The target is small ribosomal subunit protein bS20 from Nitrospirota.

Target sequence: MPVVHKSTIRRARQSVKRHDRNRATLGALKSLVKKVQAAVAEKKIEDATVSLRQATSALGKAVTKGVMKPNTASRRIARLTLHVNSLSASRS

Starting nanobody binder, numbered sequentially along its chain: EVQLVESGGGLVQPGGSLTLSCAASGFISDILMEAWYRQAPGKKRELVAGIINGDFLQYMDSVKGRFTISRDNAKNSVYLQMNSLRAEDTAVYYCATVWISTDRVYEVWGQGTLVTVSS

Co-folded model of the target and the binder:
Amino acid sequence: MPVVHKSTIRRARQSVKRHDRNRATLGALKSLVKKVQAAVAEKKIEDATVSLRQATSALGKAVTKGVMKPNTASRRIARLTLHVNSLSASRS
Amino acid sequence: EVQLVESGGGLVQPGGSLTLSCAASGFISDILMEAWYRQAPGKKRELVAGIINGDFLQYMDSVKGRFTISRDNAKNSVYLQMNSLRAEDTAVYYCATVWISTDRVYEVWGQGTLVTVSS
């Protein structure tokens, strides 16, 4: 049977703990993105801007935690912004 | 109408420093994101540094420890302090701000300021 060194067990536990936090962060983000998209689909502009603010904060947290790269977060913010503005875009 | 004006670009030797400024010409509230991007010739525009929701600072990996983004609320300005500059930092630098006013989301970009790092 392989003998696992104590430091290997500790590193494995830390990796699992970090992975679980990363999944929770991404899961919360996915939920907020869905809220933005749902509010846009239902043409609820006020709900969409509130959800956009929440999603933007979650994107910032994801970058801070190292779960997401800055360019990815920037692109997601820009895309969500376009979706929300489709409800209130001026034609003039 | 809000306009963003970048300044502080120029020619600098490797290892040198520059401070870029981005001044807004109007009232901005409820800021979602303030960021500096750069675009070198023949390359895609890339995020250099950003402030998300006024709280979350982010930097591309290649500039961490060398660049610092900050905001001066009294001057309605965002700064990018660039230290230990390298040739690969040569690019046109743009600032951008995203904010909510009423029920509309605004996104405005500056015209860009050239940074050249050369011997």

All structures and outcomes here come from comparing computed models, not from measurement.

Problem: Is the V105K candidate predicted to be better than, worse than or tied with the starting design?

Solution: Far worse. In the binder's CDR3, Val105 rests against target Leu52, Thr81 and Val84, with a backbone hydrogen bond to target Asn85. With lysine, the binder has no reliable placement. A long, charged side chain probably suits this largely nonpolar patch poorly.

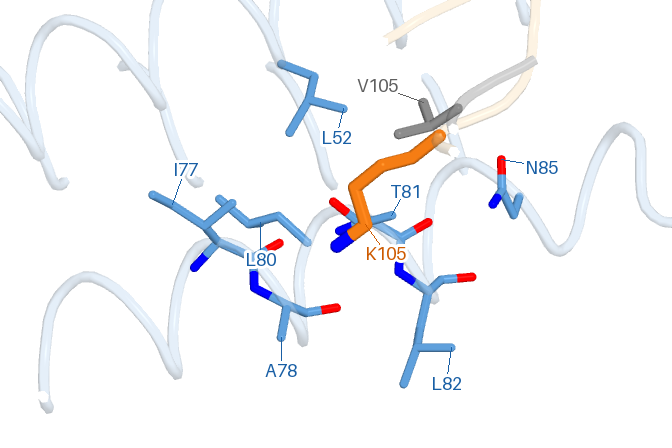
V105K is overlaid on the earlier pose near target Leu52, Thr81 and Asn85, with the old side chain gray, the new one orange and target residues blue. The close-ups each come from a single predicted structure, whose polar contacts are dashed; the discussion ignores those that don't recur across predictions.

Problem: Is the candidate with L32N and I52M expected to bind worse than the running best, still the starting design?

Solution: Yes, far worse. Binder Leu32 in CDR1 lies against target Leu52 and Arg53, while binder Ile52 in CDR2 meets target Thr56, Gly60 and Ile77. The new complex is too uncertain to read. Polar asparagine or longer methionine could spoil the fit, but neither can be blamed alone.

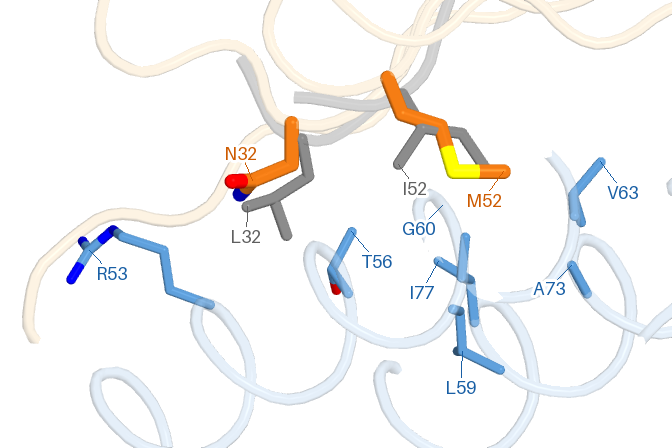
L32N and I52M are overlaid on the earlier pose near target Arg53, Thr56, Gly60 and Ile77.

Problem: Does V98Y cost us anything in predicted binding?

Solution: Yes, it weakens. Binder Val98 in CDR3 only grazes target Thr81, and with tyrosine no dependable pose emerges. A light contact, it seems, need not mean room for an aromatic ring.

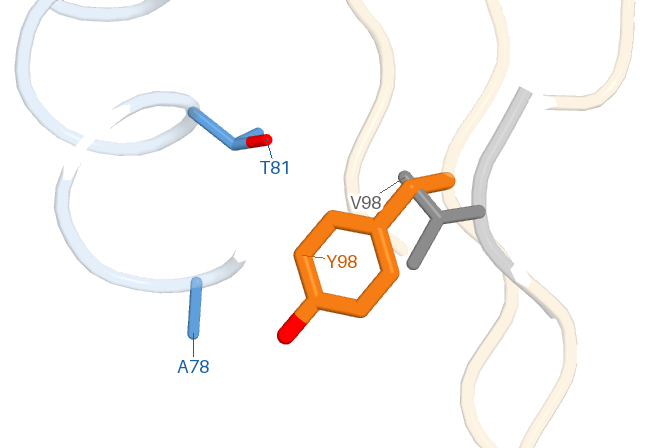
V98Y is shown beside target Ala78 and Thr81.

Problem: In the model, does the D103G candidate hold onto the target as well as before?

Solution: Yes, and even better. Binder Asp103 in CDR3 leans on target Ile45 but brings its negative charge close to target Glu46. Glycine merely brushes target Ile45, Thr49 and Ser88, so the gain likely comes from relieving repulsion. D103G enters the running best.

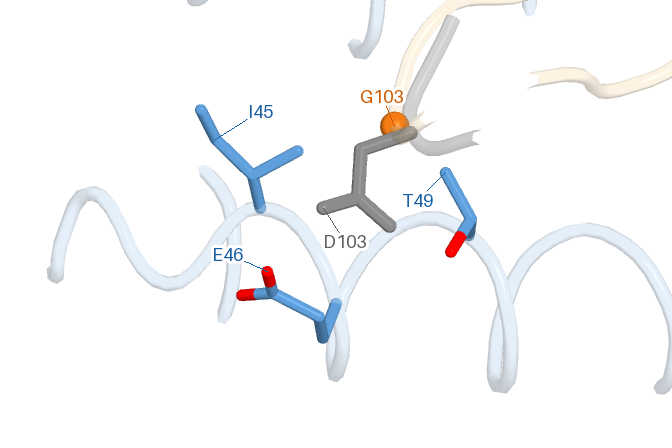
D103G is shown with target Ile45, Glu46 and Thr49.

Problem: Better, worse or tie: what is the prediction for L32Q, I52S, F56T and I100H together?

Solution: Worse, by a wide margin. In the running best, binder Leu32 contacts target Leu52 and Arg53, and binder Ile52 contacts target Thr56 and Gly60. Binder Phe56 in CDR2 covers target Ser57, Gly60 and Lys61, while binder Ile100 in CDR3 meets target Thr49. Making them all more polar leaves no credible pose, suggesting that their nonpolar surface matters collectively.

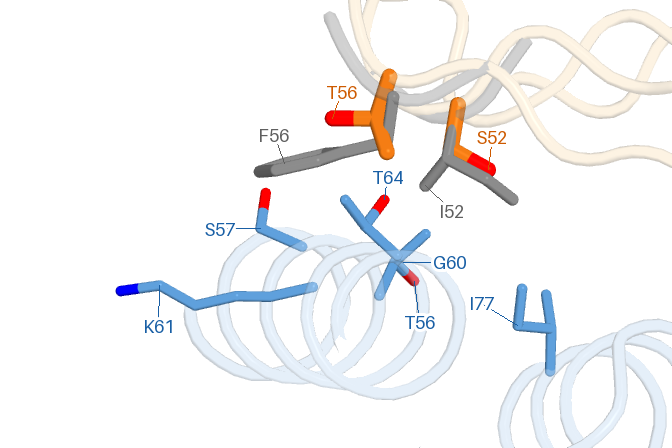
F56T and I52S are overlaid on the earlier pose near target Thr56, Ser57, Gly60 and Lys61.

Problem: Is the F56I candidate predicted to bind worse than the running best?

Solution: Yes, it is worse. The binder's phenylalanine spans target Ser57, Gly60 and Lys61, whereas isoleucine keeps only Gly60. Binder Ile52 also loses target Gly60, although binder Leu32 gains target Thr56. With these neighbours, the smaller side chain appears to cover the helix less well.

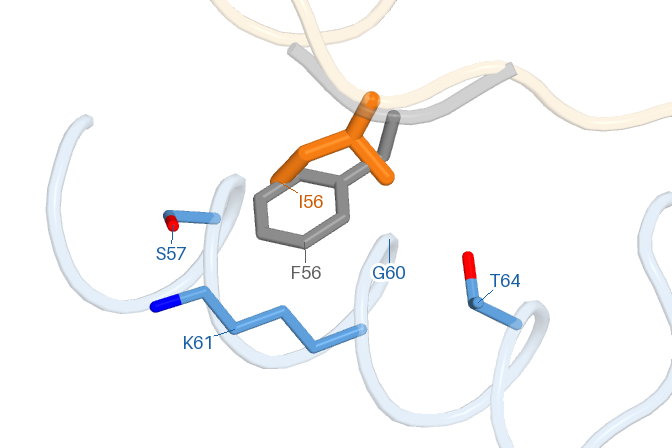
F56I is shown against target Ser57, Gly60, Lys61 and Thr64.

Problem: Does I100L carry a cost in modelled binding?

Solution: Yes, some binding is lost. Either side chain at this CDR3 position sits against target Thr49, so the contacts do not explain the drop. Even a shift in side-chain branching may matter.

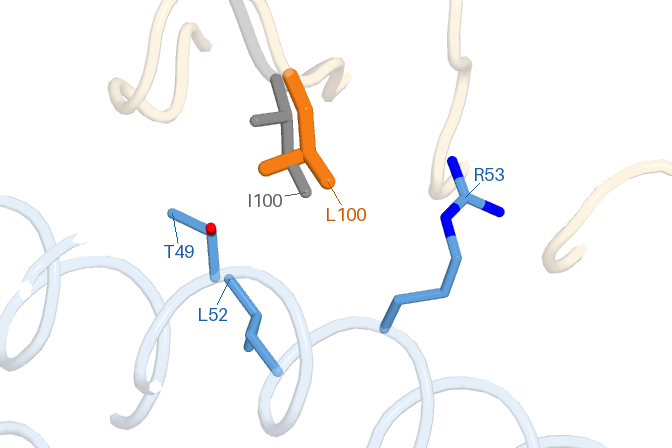
I100L is shown near target Thr49, Leu52 and Arg53.

Problem: Is the I31F candidate expected to grip the target as well as the running best?

Solution: Yes, about as well. Binder Ile31 in CDR1 skims target Arg53, and phenylalanine makes a backbone hydrogen bond to it. Binder Leu32 adds packing against target Thr56, as does framework Leu47 against target Asn71. These additions bring no clear advantage, and the change is not kept.

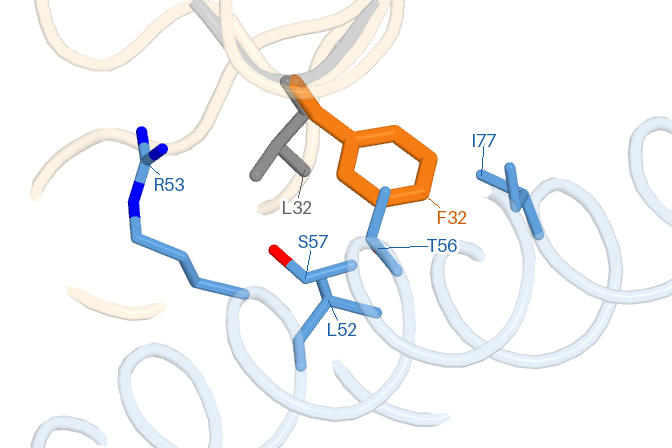
L32F is overlaid on the earlier pose near target Leu52, Arg53 and Thr56.

Problem: How should we tag the prediction for L32F with G103A, the candidate that comes just before I31F: better, worse or tie?

Solution: Far worse than the same running best. Binder Leu32 nestles against target Leu52 and Arg53, and binder Gly103 lightly touches target Ile45, Thr49 and Ser88. With both enlarged, the binder cannot be placed reliably. Crowding by the ring is plausible, but neither change is tested alone.

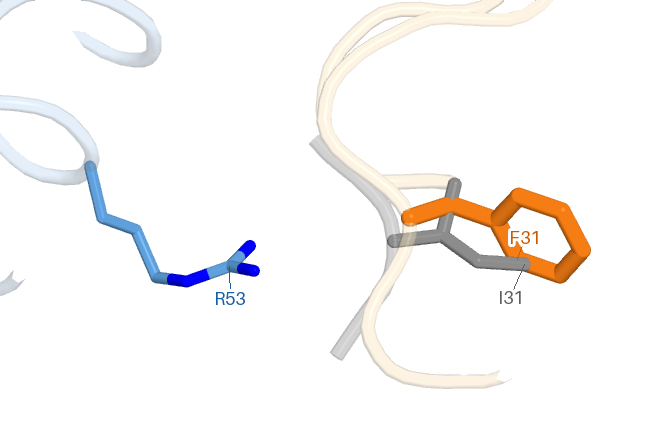
I31F is shown beside target Arg53.

Problem: Is the Y59W candidate a worse binder than the running best in the model?

Solution: Yes, it is worse. Both rings at this CDR2 position only graze target Pro70. Elsewhere, binder Leu57 gains target Gly60 and binder Gly103 gains a backbone hydrogen bond to target Ser88, but binder Phe56 loses target Gly60 and Lys61. The larger ring may act indirectly, by disturbing the loop.

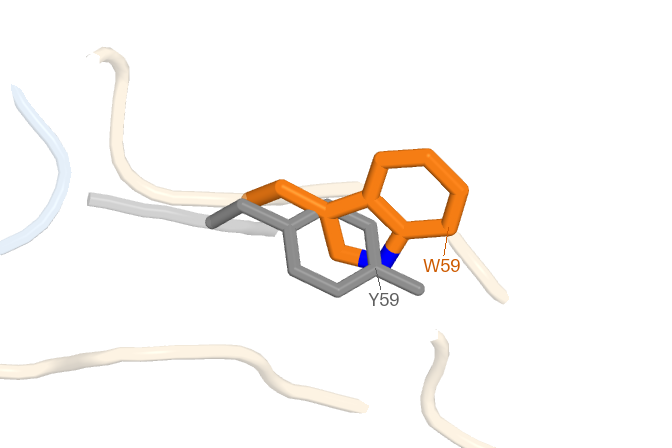
Y59W is shown with no target residue close enough to draw.

Problem: Does Q58I cost us any predicted binding?

Solution: No, it gains binding. Binder Gln58 in CDR2 touches target Val63 and Pro70. Isoleucine keeps only Val63, while binder Phe56 now reaches target Thr64. A hydrocarbon side chain is probably a better partner for valine than an amide is. Q58I joins D103G in the running best.

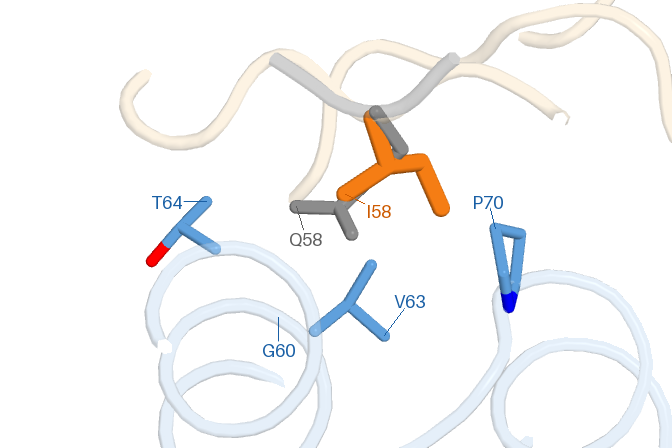
Q58I is shown with target Gly60, Val63, Thr64 and Pro70.

Problem: With F56E, Y59V, T102N and G103W, is the binder predicted to hold on as well as before?

Solution: No, far less well. Binder Glu56 retains target Gly60 and Lys61 and hydrogen-bonds to target Thr64, but target Ser57 loses both the ring's contact and its hydrogen bond with binder Asn53. Binder Val59 still skims target Pro70, and position 102 in CDR3 remains without a steady partner. Binder Trp103 presses on target Ile45 and Glu46, with a backbone hydrogen bond to target Ser88. Trading a ring for a charge may be costly, though no single cause is isolated.

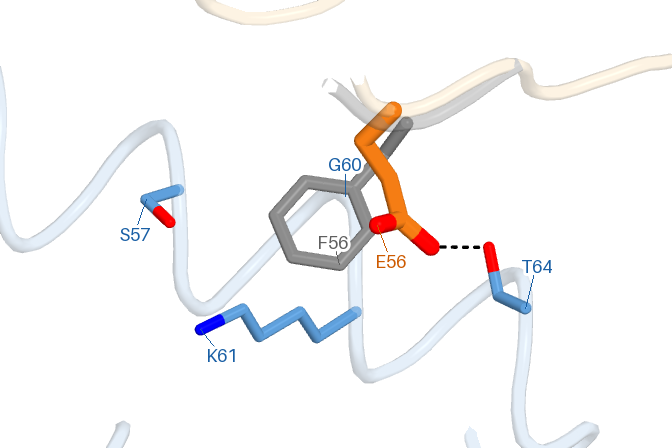
F56E is shown against target Ser57, Gly60, Lys61 and Thr64.

Problem: Which tag fits the prediction for R104Q with V105H: better, worse or tie?

Solution: Much worse. In CDR3, binder Arg104 lies against target Ser88, and binder Val105 meets target Thr81 and Val84 while its backbone bonds to target Asn85. The candidate has no trustworthy pose. As with V105K, a larger polar residue may fit badly, although R104Q could contribute.

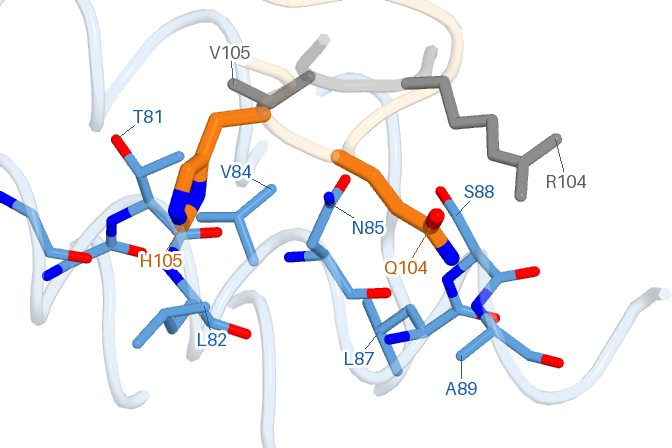
R104Q and V105H are overlaid on the earlier pose near target Thr81, Val84, Asn85 and Ser88.

Problem: Is the candidate with F56L and Y106H expected to bind worse than the running best?

Solution: No, it is better. Binder Leu56 keeps target Gly60, Lys61 and Thr64 but gives up Ser57, and position 106 in CDR3 has no lasting contact before or after. Target Gly60 gains binder Ile58 and loses binder Ile52, while binder Asn53 loses its hydrogen bond to target Ser57. These contacts do not reveal which change helps. Both carry forward.

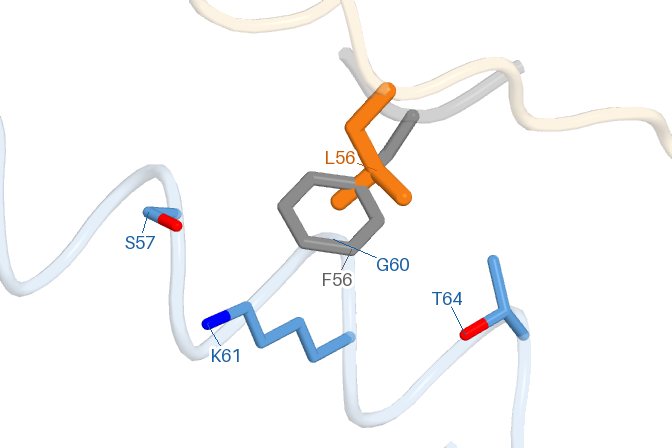
F56L is shown against target Ser57, Gly60, Lys61 and Thr64.

Problem: Do I31Q, I52L, N53Y and L56I together cost anything in computed binding?

Solution: No, binding improves in the model, and all four enter the running best. Binder Leu52 keeps target Thr56 and adds Ile77. Binder Tyr53 replaces a hydrogen bond to target Arg53 with packing against Arg53 and Thr56. Binder Ile56 keeps target Gly60 and Lys61, exchanging Thr64 for Ser57. Target Arg53 also gains binder Ile100 but loses backbone hydrogen bonds with binder positions 30 and 31, leaving Gln31 without steady contact. Broader packing plausibly outweighs those bonds. Since F56I alone is worse, isoleucine may depend on its new neighbours, or simply be carried by them.

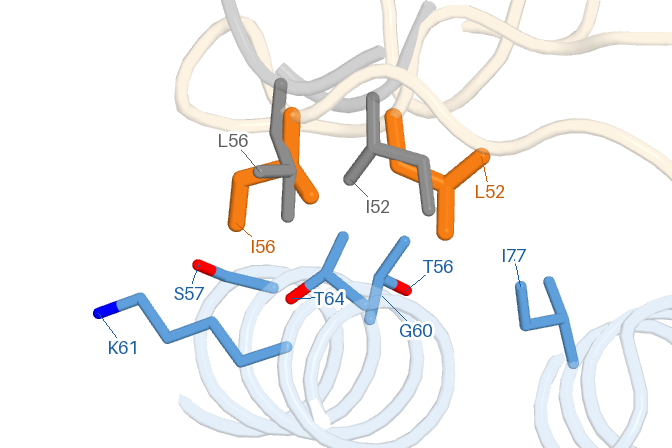
L56I and I52L are shown with target Thr56, Ser57, Gly60, Lys61 and Ile77.

Problem: Does the G103V candidate keep its predicted hold on the target?

Solution: Yes, about equally well. The binder trades glycine's faint contacts with target Ile45 and Thr49 for a backbone hydrogen bond to target Ser88. The tie suggests that losing aspartate's charge matters more than being tiny. Glycine stays.

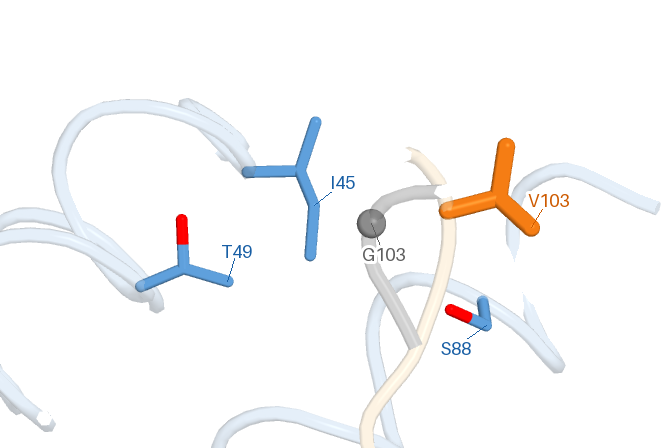
G103V is shown near target Ile45, Thr49 and Ser88.

The overall best carries I31Q, I52L, N53Y, F56I, Q58I, G103 in place of aspartate (D103G) and Y106H. Its interface is modelled with confidence, and it is predicted to bind far better than the start.

Final sequence: EVQLVESGGGLVQPGGSLTLSCAASGFISDQLMEAWYRQAPGKKRELVAGILYGDILIYMDSVKGRFTISRDNAKNSVYLQMNSLRAEDTAVYYCATVWISTGRVHEVWGQGTLVTVSS

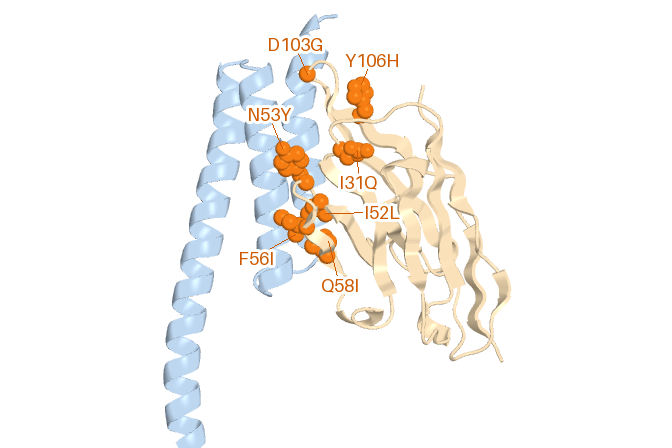
The whole final complex shows the target in pale blue and the binder in pale orange, with side chains that differ from the start as orange spheres.

The predictions favor a largely nonpolar surface laid along the target's helices. In CDR2, binder Leu52, Tyr53, Ile56 and Ile58 supply aliphatic and aromatic side chains to the target face running from Arg53 to Val63, and to target Ile77. They also favor keeping binder Leu32 against target Leu52, binder Ile100 against target Thr49, and compact binder Val105 against target Thr81, Val84 and Asn85. Around these, binder Asp30 forms a salt bridge with target Arg53, framework Tyr37 and Leu47 hydrogen-bond to target Ser74 and Asn71 respectively, and binder Arg104 meets target Ser88, though none is changed in isolation.

On the binder, the models favor an uncharged residue at 103, near target Glu46. They disfavor lysine at 105, leucine at 100, tyrosine at 98, tryptophan at 59 and wholesale polar replacement of the nonpolar contacts.